Reshaping a nanobody against a bacterial methyltransferase

The binder, a nanobody, covers a patch of a bacterial type 11 methyltransferase made of a helix, a strand and the loop that follows it. The patch mixes aromatic and aliphatic side chains with lysines.

Target sequence: MITQIMQMLADPKLIIPHMLGGLRRLMVRKISKDGKLFYQYKGELYPGYLNHGNAQSFISEKALAYCDGTGIDVGADRWPLAGAIPILNEATQNAYKLDNFQDGSLDYIFSSHCLEHLGNWQDALALWIRKLKKGGIIFLYLPHESMKLWHRGGPWVGGHHKWRPTYKIVIPFLQKHGVEILEFNPFRDECWSFHIVGKKSA

Starting binder: QVQLQESGGGLVQAGGSLRLSCAASGSTSGIKIMGWYRQAPGKQRELVAVILGGLTFYADSVKGRFTISRDNAKNTVYLQMDSLRPEDTAVYYCNAIDYLRGVPEYWGQGTQVTVSS

Backbone model:
């Protein structure tokens, strides 16, 4: 009934958070530079993939060098990692619930731009590690902390971030849970992201 | 409860070298990630290099010229800086992260590096 929508629009407490995100999107400008699409916000240029996609086209070659065998892509979007079983946000199987997989059964878990959307990210990540075989790989691709569009209430809502992942937060958590770090890049890449690769040793 | 003490800064000509040291003291058993940051005048502090076990990582601007290393017996991290350029002029800060708590970060007081043309 349209009446309920009109009542919601008349109550500022219900629409103010959504309106702020929408208003900030109007402050974003498309810019074509050297034939590539960028978005300008608060004086910074952001890569065009922020409107259309995920990390597969940029990070997939590196991810496939580590992620071999039977594995999952948690938070997969339209472009899951090749060969991975995609895990979407469904009631029966999602980042917090992987009951279709036995503990210690997966060769790898790949996740791109997912963990930062999870309020209880520690519970999720601990669950993912529990599903890995000993020697299994976890590959995380995360937004770099300098990316202003990743903040809650930012102009692009391709996923509301609940926290800012950094190597200083994530690596200690992985190591506390028996994951040996094989590779990480704490610096912002061309997709304004960074990655961490670990191996479950216990 | 960790104290970081930097040393080795100074004035050097472009193309020259310096070696920075950062000695960690106090309750250091939980420190596994150490690194170097720098802050040039009017700029934000930026990550230069990080070391975790045998893994080392560098900002693109210093790759091939700077080398981070660590002596675990001395709880000391080093930054060997070669082929220095005027744009490397900054205050260099040592950073360490305590795994037992994950936070706080520990920071040194900084050491000035000035590269003249």
């Amino acid at each position: 009934m349209i009446t309920q929508i009109m009542q919601m629009l008349a109550d500022p407490k219900l629409i103010i958070p959504h309106m702020l995100g929408g208003l900030r999107r109007l402050m974003v400008r498309k810019i074509s530079k050297d034939g590539k699409l960028f978005y300008q916000y608060k004086g910074e240029l952001y890569p065009g993939y922020l409107n259309h996609g995920n990390a597969q086209s940029f990070i997939s070659e590196k991810a496939l060098a580590y992620c071999d065998g039977t594995g999952i892509d948690v938070g997969a979007d339209r472009w899951p990692l090749a060969g991975a079983i995609p895990i979407l946000n469904e009631a029966t199987q999602n980042a917090y619930k992987l009951d279709n997989f036995q503990d210690g059964s997966l060769d790898y878990i790949f996740s791109s731009h997912c963990l930062e959307h999870l309020g209880n990210w520690q519970d999720a990540l601990a669950l993912w590690i529990r599903k890995l075989k000993k020697g299994g790989i976890i590959f995380l691709y995360l937004p770099h902390e300098s990316m202003k569009l990743w903040h809650r209430g930012g102009p692009w809502v391709g996923g509301h971030h609940k926290w800012r992942p950094t190597y200083k937060i994530v690596i200690p958590f992985l190591q506390k849970h028996g994951v040996e770090i094989l590779e990480f890049n704490p610096f912002r890449d061309e997709c304004w992201s960074f990655h961490i690769v670990g191996k479950k040793s216990a | 409860q960790v104290q970081l003490q930097e040393s080795g800064g100074g004035l050097v000509q472009a193309g020259g070298s310096l070696r920075l040291s950062c000695a960690a003291s106090g309750s250091t058993s939980g420190i596994k990630i150490m690194g170097w940051y720098r802050q040039a005048p009017g700029k934000q502090r930026e990550l230069v290099a990080v070391i975790l076990g045998g893994l080392t990582f560098y900002a693109d601007s210093v790759k091939g010229r700077f080398t981070i290393s660590r002596d675990n017996a001395k709880n000391t991290v080093y930054l060997q800086m070669d082929s220095l350029r005027p744009e490397d002029t900054a205050v260099y800060y040592c950073n360490a992260i305590d795994y037992l708590r994950g936070v706080p970060e520990y920071w040194g007081q900084g050491t000035q590096v000035t590269v003249s043309s």

All structures and outcomes here are computed, and experiments might tell a different story. Numbering runs sequentially along each chain and follows no antibody scheme. Each trial alters the reference, meaning the best design so far, which at first is the starting binder.

Trial 1. Problem: The binder's G54, in CDR2, has no steady contact with the target. Would swapping in G54->R be a predicted upgrade? Solution: No, more of a wash, and the reference stays. The arginine finds no lasting partner either, which probably explains why its added size and charge matter little.

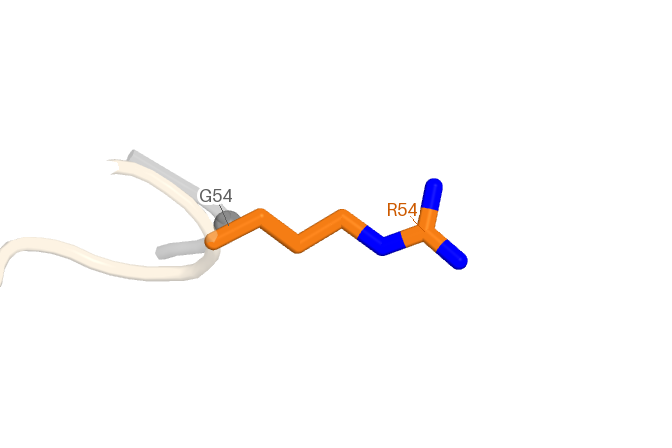
G54->R, with no target residue near enough to draw; close-ups show old side chains in gray, new ones in orange and target residues in blue. Only one of the repeated predictions is pictured each time, with dashes for its possible hydrogen bonds; only those that persist from model to model count as bonds in the text.

Trial 2. Problem: The binder's I33, in CDR1, rests against Y167 and I171 of the target helix. What is the predicted verdict on I33->K? Solution: Strongly detrimental. The variant cannot be placed reliably on the target. A likely reason is that lysine brings a charge into a hydrophobic contact, close to the target's own positive K168.

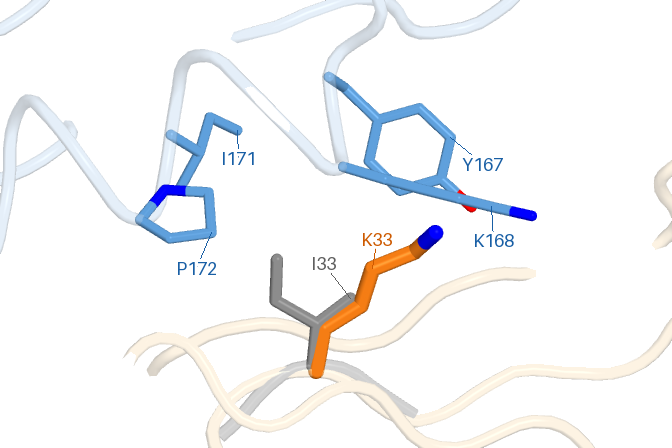
I33->K laid onto the earlier design's pose, with target residues Y167, K168, I171 and P172.

Trial 3. Problem: The binder's I33 shares the target's I171 with CDR2 residue L52, which also meets target I181 and F184. Does I33->L + L52->F leave predicted binding unchanged? Solution: No, it goes down, and the binding arrangement becomes uncertain. Both replacements are hydrophobic, so shape or bulk may be at fault, though their effects cannot be separated.

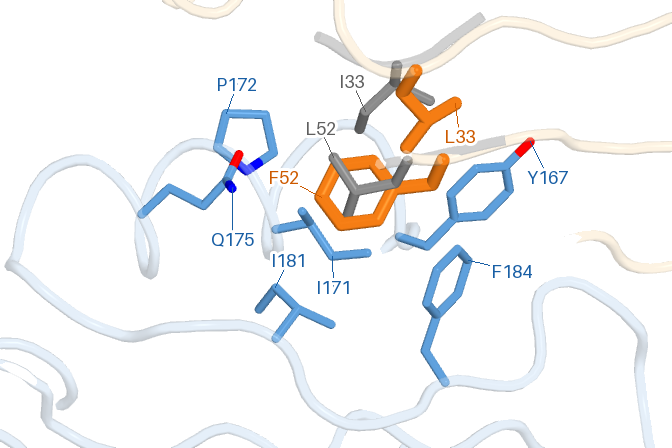
I33->L + L52->F, with target residues Y167, I171, I181 and F184.

Trial 4. Problem: In the binder's CDR2, V50 touches target Y167 and F184, while F57 lies against F184 and P186. True or false: V50->M + F57->L would cost predicted binding. Solution: True, a great deal is lost. No dependable pose emerges. The longer methionine may crowd the target's aromatic rings, or leucine may fit poorly at 57.

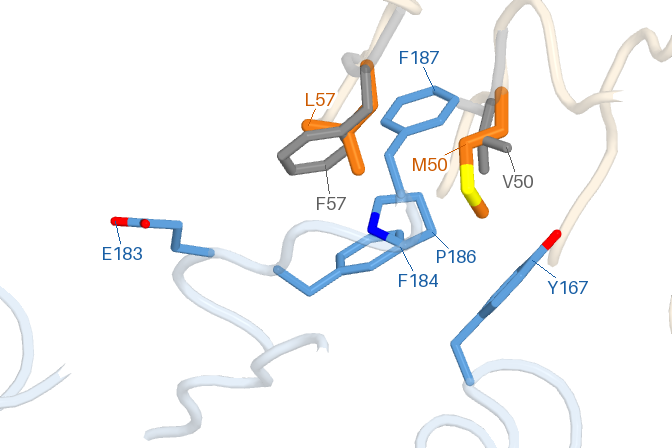
V50->M + F57->L, with target residues Y167, F184, P186 and F187.

Trial 5. Problem: The binder's V50 sits against target Y167 and F184, and I97, in CDR3, lies along target K168. Would V50->I + I97->E make the binder better? Solution: Probably not; the prediction looks far worse. Glutamate could in principle pair with K168, but there is no trustworthy pose to show it. Crowding at 50 and lost hydrophobic contact at 97 are both plausible causes.

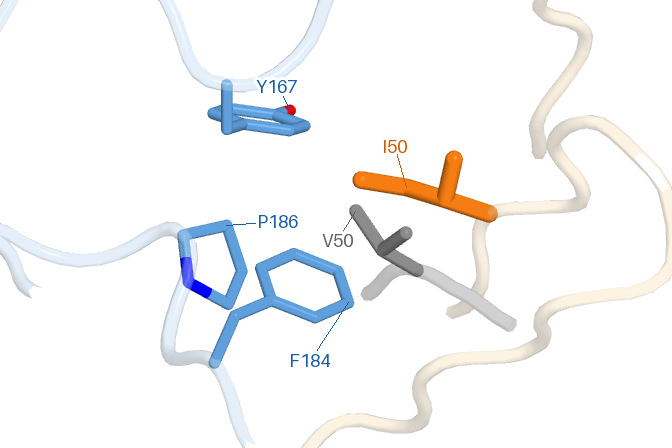
V50->I, with target residues Y167, F184 and P186.

Trial 6. Problem: The binder's I33 and L52 together cover target Y167, I171, I181 and F184. Is I33->R + L52->G predicted to be at least as good as the reference? Solution: No, it falls far short, and its placement is unresolved. Adding a charge and removing a side chain presumably spoil this hydrophobic cluster, in unknown proportions.

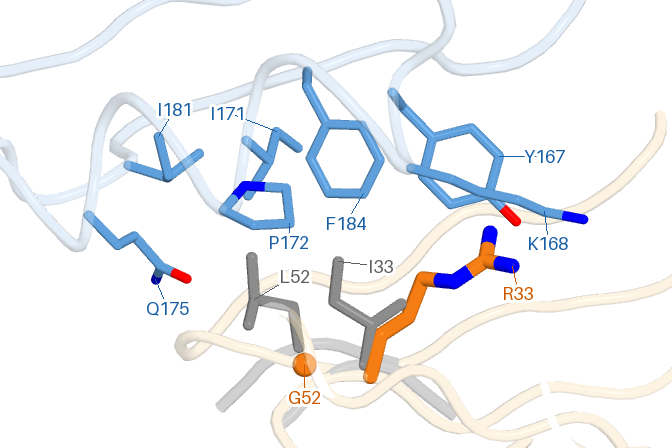
I33->R + L52->G laid onto the earlier design's pose, with target residues Y167, I171, I181 and F184.

Trial 7. Problem: The binder's L55, in CDR2, touches target I181, and E105, in CDR3, forms a salt bridge with target K168. Would L55->A + E105->T be an upgrade? Solution: No, it is a large predicted downgrade, with no convincing pose. Alanine has little reach and threonine has no charge, so the pair probably weakens two separate anchors.

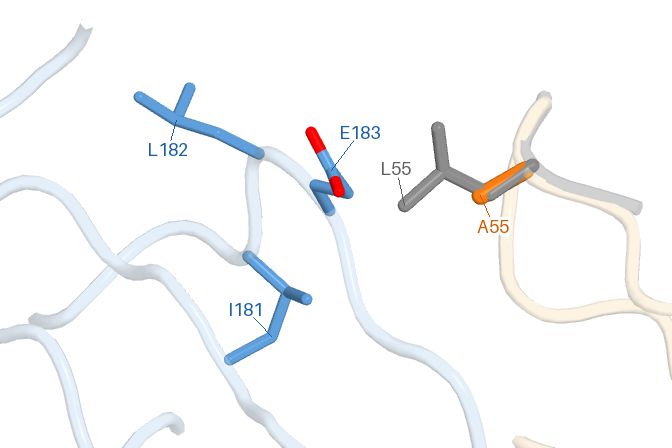
L55->A laid onto the earlier design's pose, with target residues I181, L182 and E183.

Trial 8. Problem: The binder's L52 spans the target's helix and strand, touching I171, I181 and F184. What is the computed verdict on L52->I? Solution: Detrimental, and the pose is no longer clear. Isoleucine is as large as leucine but branches nearer the backbone, which suggests that this spot is sensitive to shape.

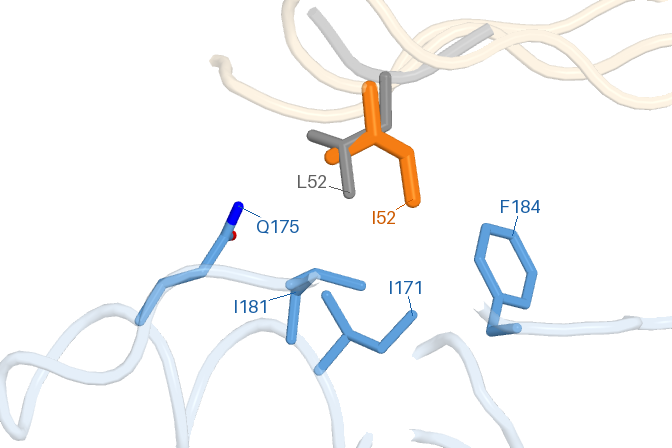
L52->I, with target residues I171, Q175, I181 and F184.

Trial 9. Problem: The binder's F57 leans on target F184 and P186. Does F57->I leave predicted binding unchanged? Solution: No, it rises sharply, and this variant becomes the reference. Isoleucine keeps both contacts and adds target F187, although binder V50 loses touch with Y167. A more compact side chain may settle better against the target's loop.

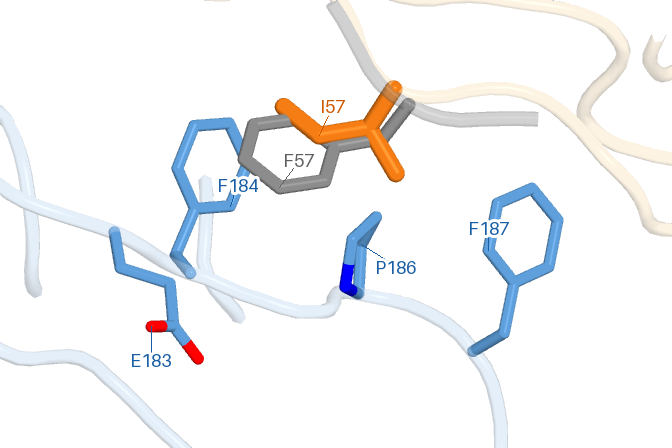
F57->I, with target residues E183, F184, P186 and F187.

Trial 10. Problem: In the new reference, binder L52 contacts target I171, Q175, I181 and F184. True or false: L52->S would cost predicted binding. Solution: True, and the loss is large, so L52 stays. Serine only grazes Q175 and F184. It seems too short and polar to fill the space between helix and strand.

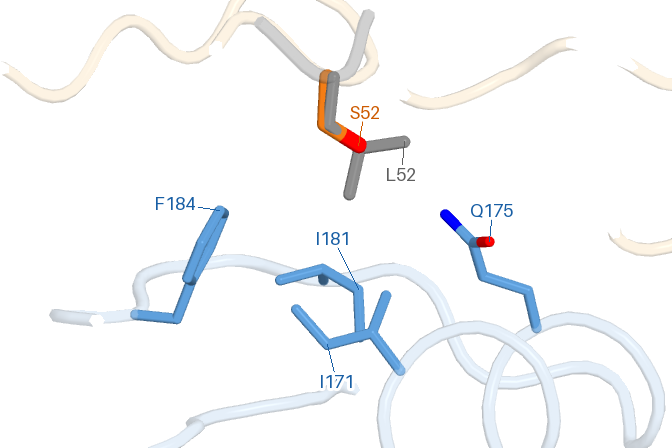
L52->S, with target residues I171, Q175, I181 and F184.

Trial 11. Problem: In CDR3, binder I97 rests on target K168, while Y99 lies against P172 and Q175 and hydrogen bonds to the latter. Would I97->N + Y99->T improve the binder? Solution: Probably not; the prediction looks worse. Asparagine still meets K168 and threonine still meets P172, but the hold on Q175 is gone. Losing tyrosine's reach may matter, though asparagine could share the blame.

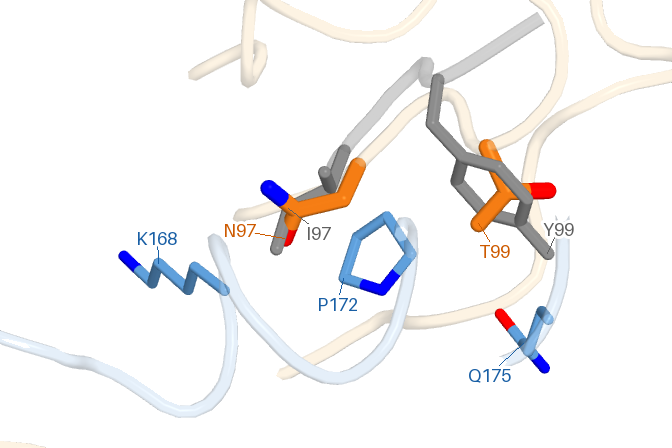
I97->N + Y99->T, with target residues K168, P172 and Q175.

Trial 12. Problem: Neither G54 in the binder's CDR2 nor R101 in its CDR3 steadily touches the target. Does G54->R + R101->D at least match the reference in predicted binding? Solution: Yes, it surpasses it, and both replacements are carried forward. R54 remains without a partner, D101 brushes target K176, and binder Y99 gains a backbone hydrogen bond to that lysine. Since G54->R alone did little in the starting binder, the charge reversal near K176 is the likelier cause.

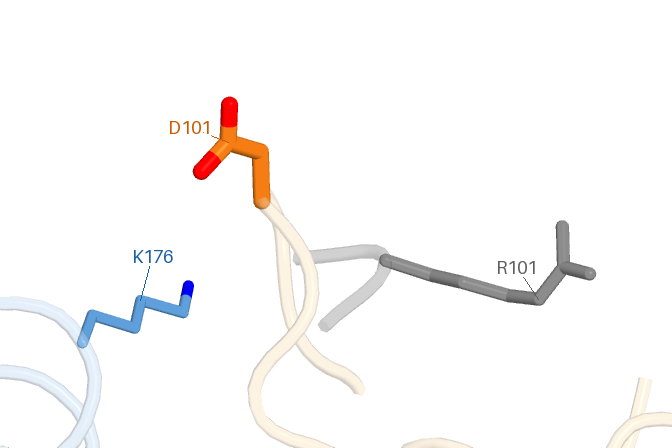
R101->D, with the old binder laid onto the new pose and target residue K176.

Trial 13. Problem: Binder L52 touches target I171, I181 and F184, and D101 lightly meets K176. Suppose someone swapped in L52->M + D101->N: would predicted binding benefit? Solution: No, it is a downgrade. Methionine keeps I181 and F184 but misses I171, and asparagine has no steady contact. Binder I33 also loses Y167, and Y99 loses its bond to K176. Poorer fit and the missing negative charge could both contribute.

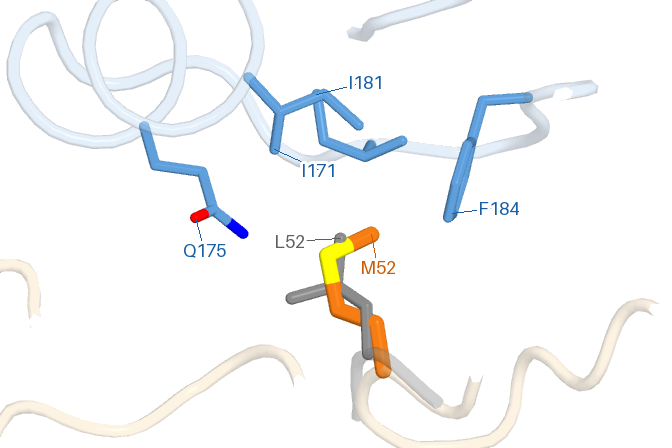
L52->M, with target residues I171, Q175, I181 and F184.

Trial 14. Problem: Binder I57 contacts target F184, P186 and F187, while L100, in CDR3, just reaches K176. What is the predicted verdict on I57->N + L100->A? Solution: Beneficial, and the pair joins the reference. N57 hydrogen bonds to the backbone of F184 while still touching P186 and F187, and the backbone of A100 bonds to K176. Binder L47 and V50 gain contact with Y167, and L52 with Q175. An amide suits an exposed strand backbone, and alanine may let CDR3 approach more closely, but neither is tested alone.

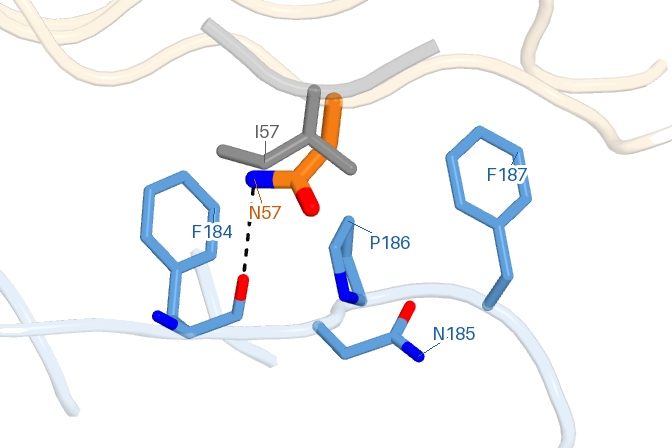
I57->N, with target residues F184, N185, P186 and F187.

Trial 15. Problem: The binder's S29, in CDR1, and P104, in CDR3, make no lasting target contacts. Does S29->D + P104->Y leave predicted binding unchanged? Solution: Yes, essentially, and the reference is kept. Neither new side chain engages the target. Binder V50 picks up P186, while the I33 contact with P172, the L52 contact with Q175 and the Y99 bond to K176 disappear. The contacts do not explain why these losses cost so little.

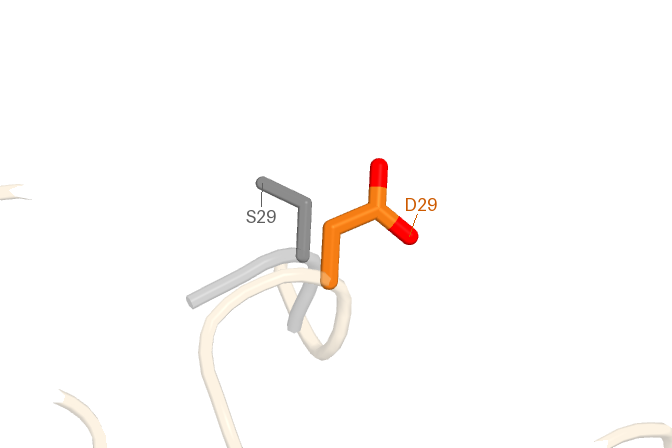
S29->D, with no target residue near enough to draw.

Trial 16. Problem: Binder L55 covers target I181, L182 and F184, and I97 lies along K168. True or false: L55->K + I97->N would cost predicted binding. Solution: True, and heavily. K55 retains only L182, while N97 still touches K168. Binder L52 loses Q175, and both Y99 and A100 lose their backbone bonds to K176. Lysine probably suits the hydrophobic strand poorly, although I97->N appears in an earlier unfavorable pair too.

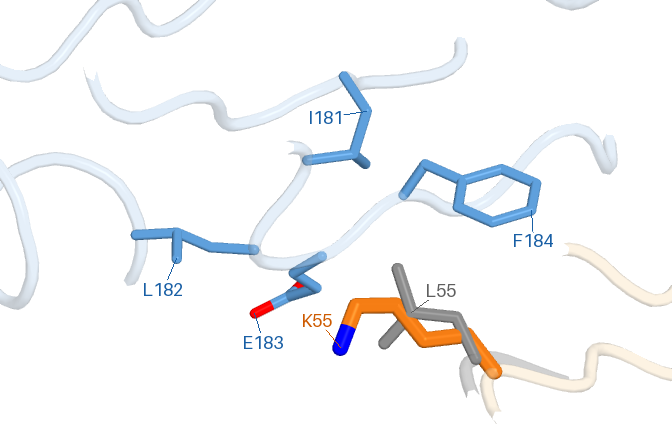
L55->K, with target residues I181, L182, E183 and F184.

The best design overall comes from trial 14 and differs from the start by G54->R + F57->N + L100->A + R101->D. Its predicted binding is far better, and its interface is modelled with confidence.

Final binder: QVQLQESGGGLVQAGGSLRLSCAASGSTSGIKIMGWYRQAPGKQRELVAVILGRLTNYADSVKGRFTISRDNAKNTVYLQMDSLRPEDTAVYYCNAIDYADGVPEYWGQGTQVTVSS

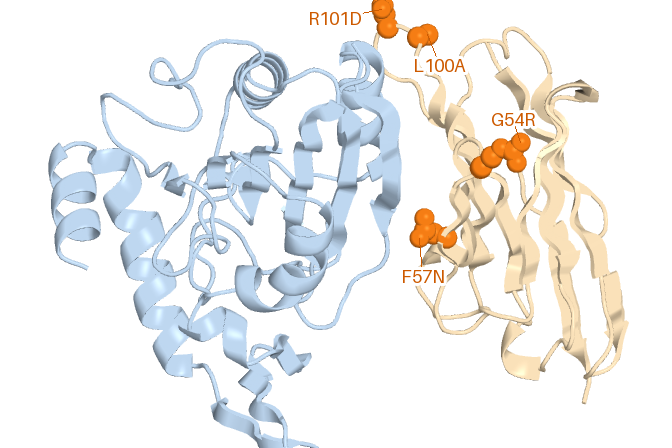
The final complex, with the target in pale blue, the binder in pale orange and side chains that differ from the start as orange spheres.

The predictions favor a closely fitted hydrophobic center: binder I33, V50, L52 and L55 over the target's Y167, I171, I181 and F184, with L47 and A59 against F187. Leucine at 52 has the firmest support, since even isoleucine fares worse. Position 57 favors isoleucine over phenylalanine, and does well as an asparagine bonded to the target backbone, at least alongside A100.

Around that center, the favored design meets target K168 with framework Y37, hydrophobic I97 and acidic E105, and reaches Q175 with the long side chain of Y99. Near target K176 it presents CDR3 backbone, a small residue at 100 and an acid at 101. The predictions argue against positive charge at 33, a small polar residue at 52 and, less certainly because the replacements come in pairs, enlarging 50 or giving up the hydrophobic side chains at 55 and 97.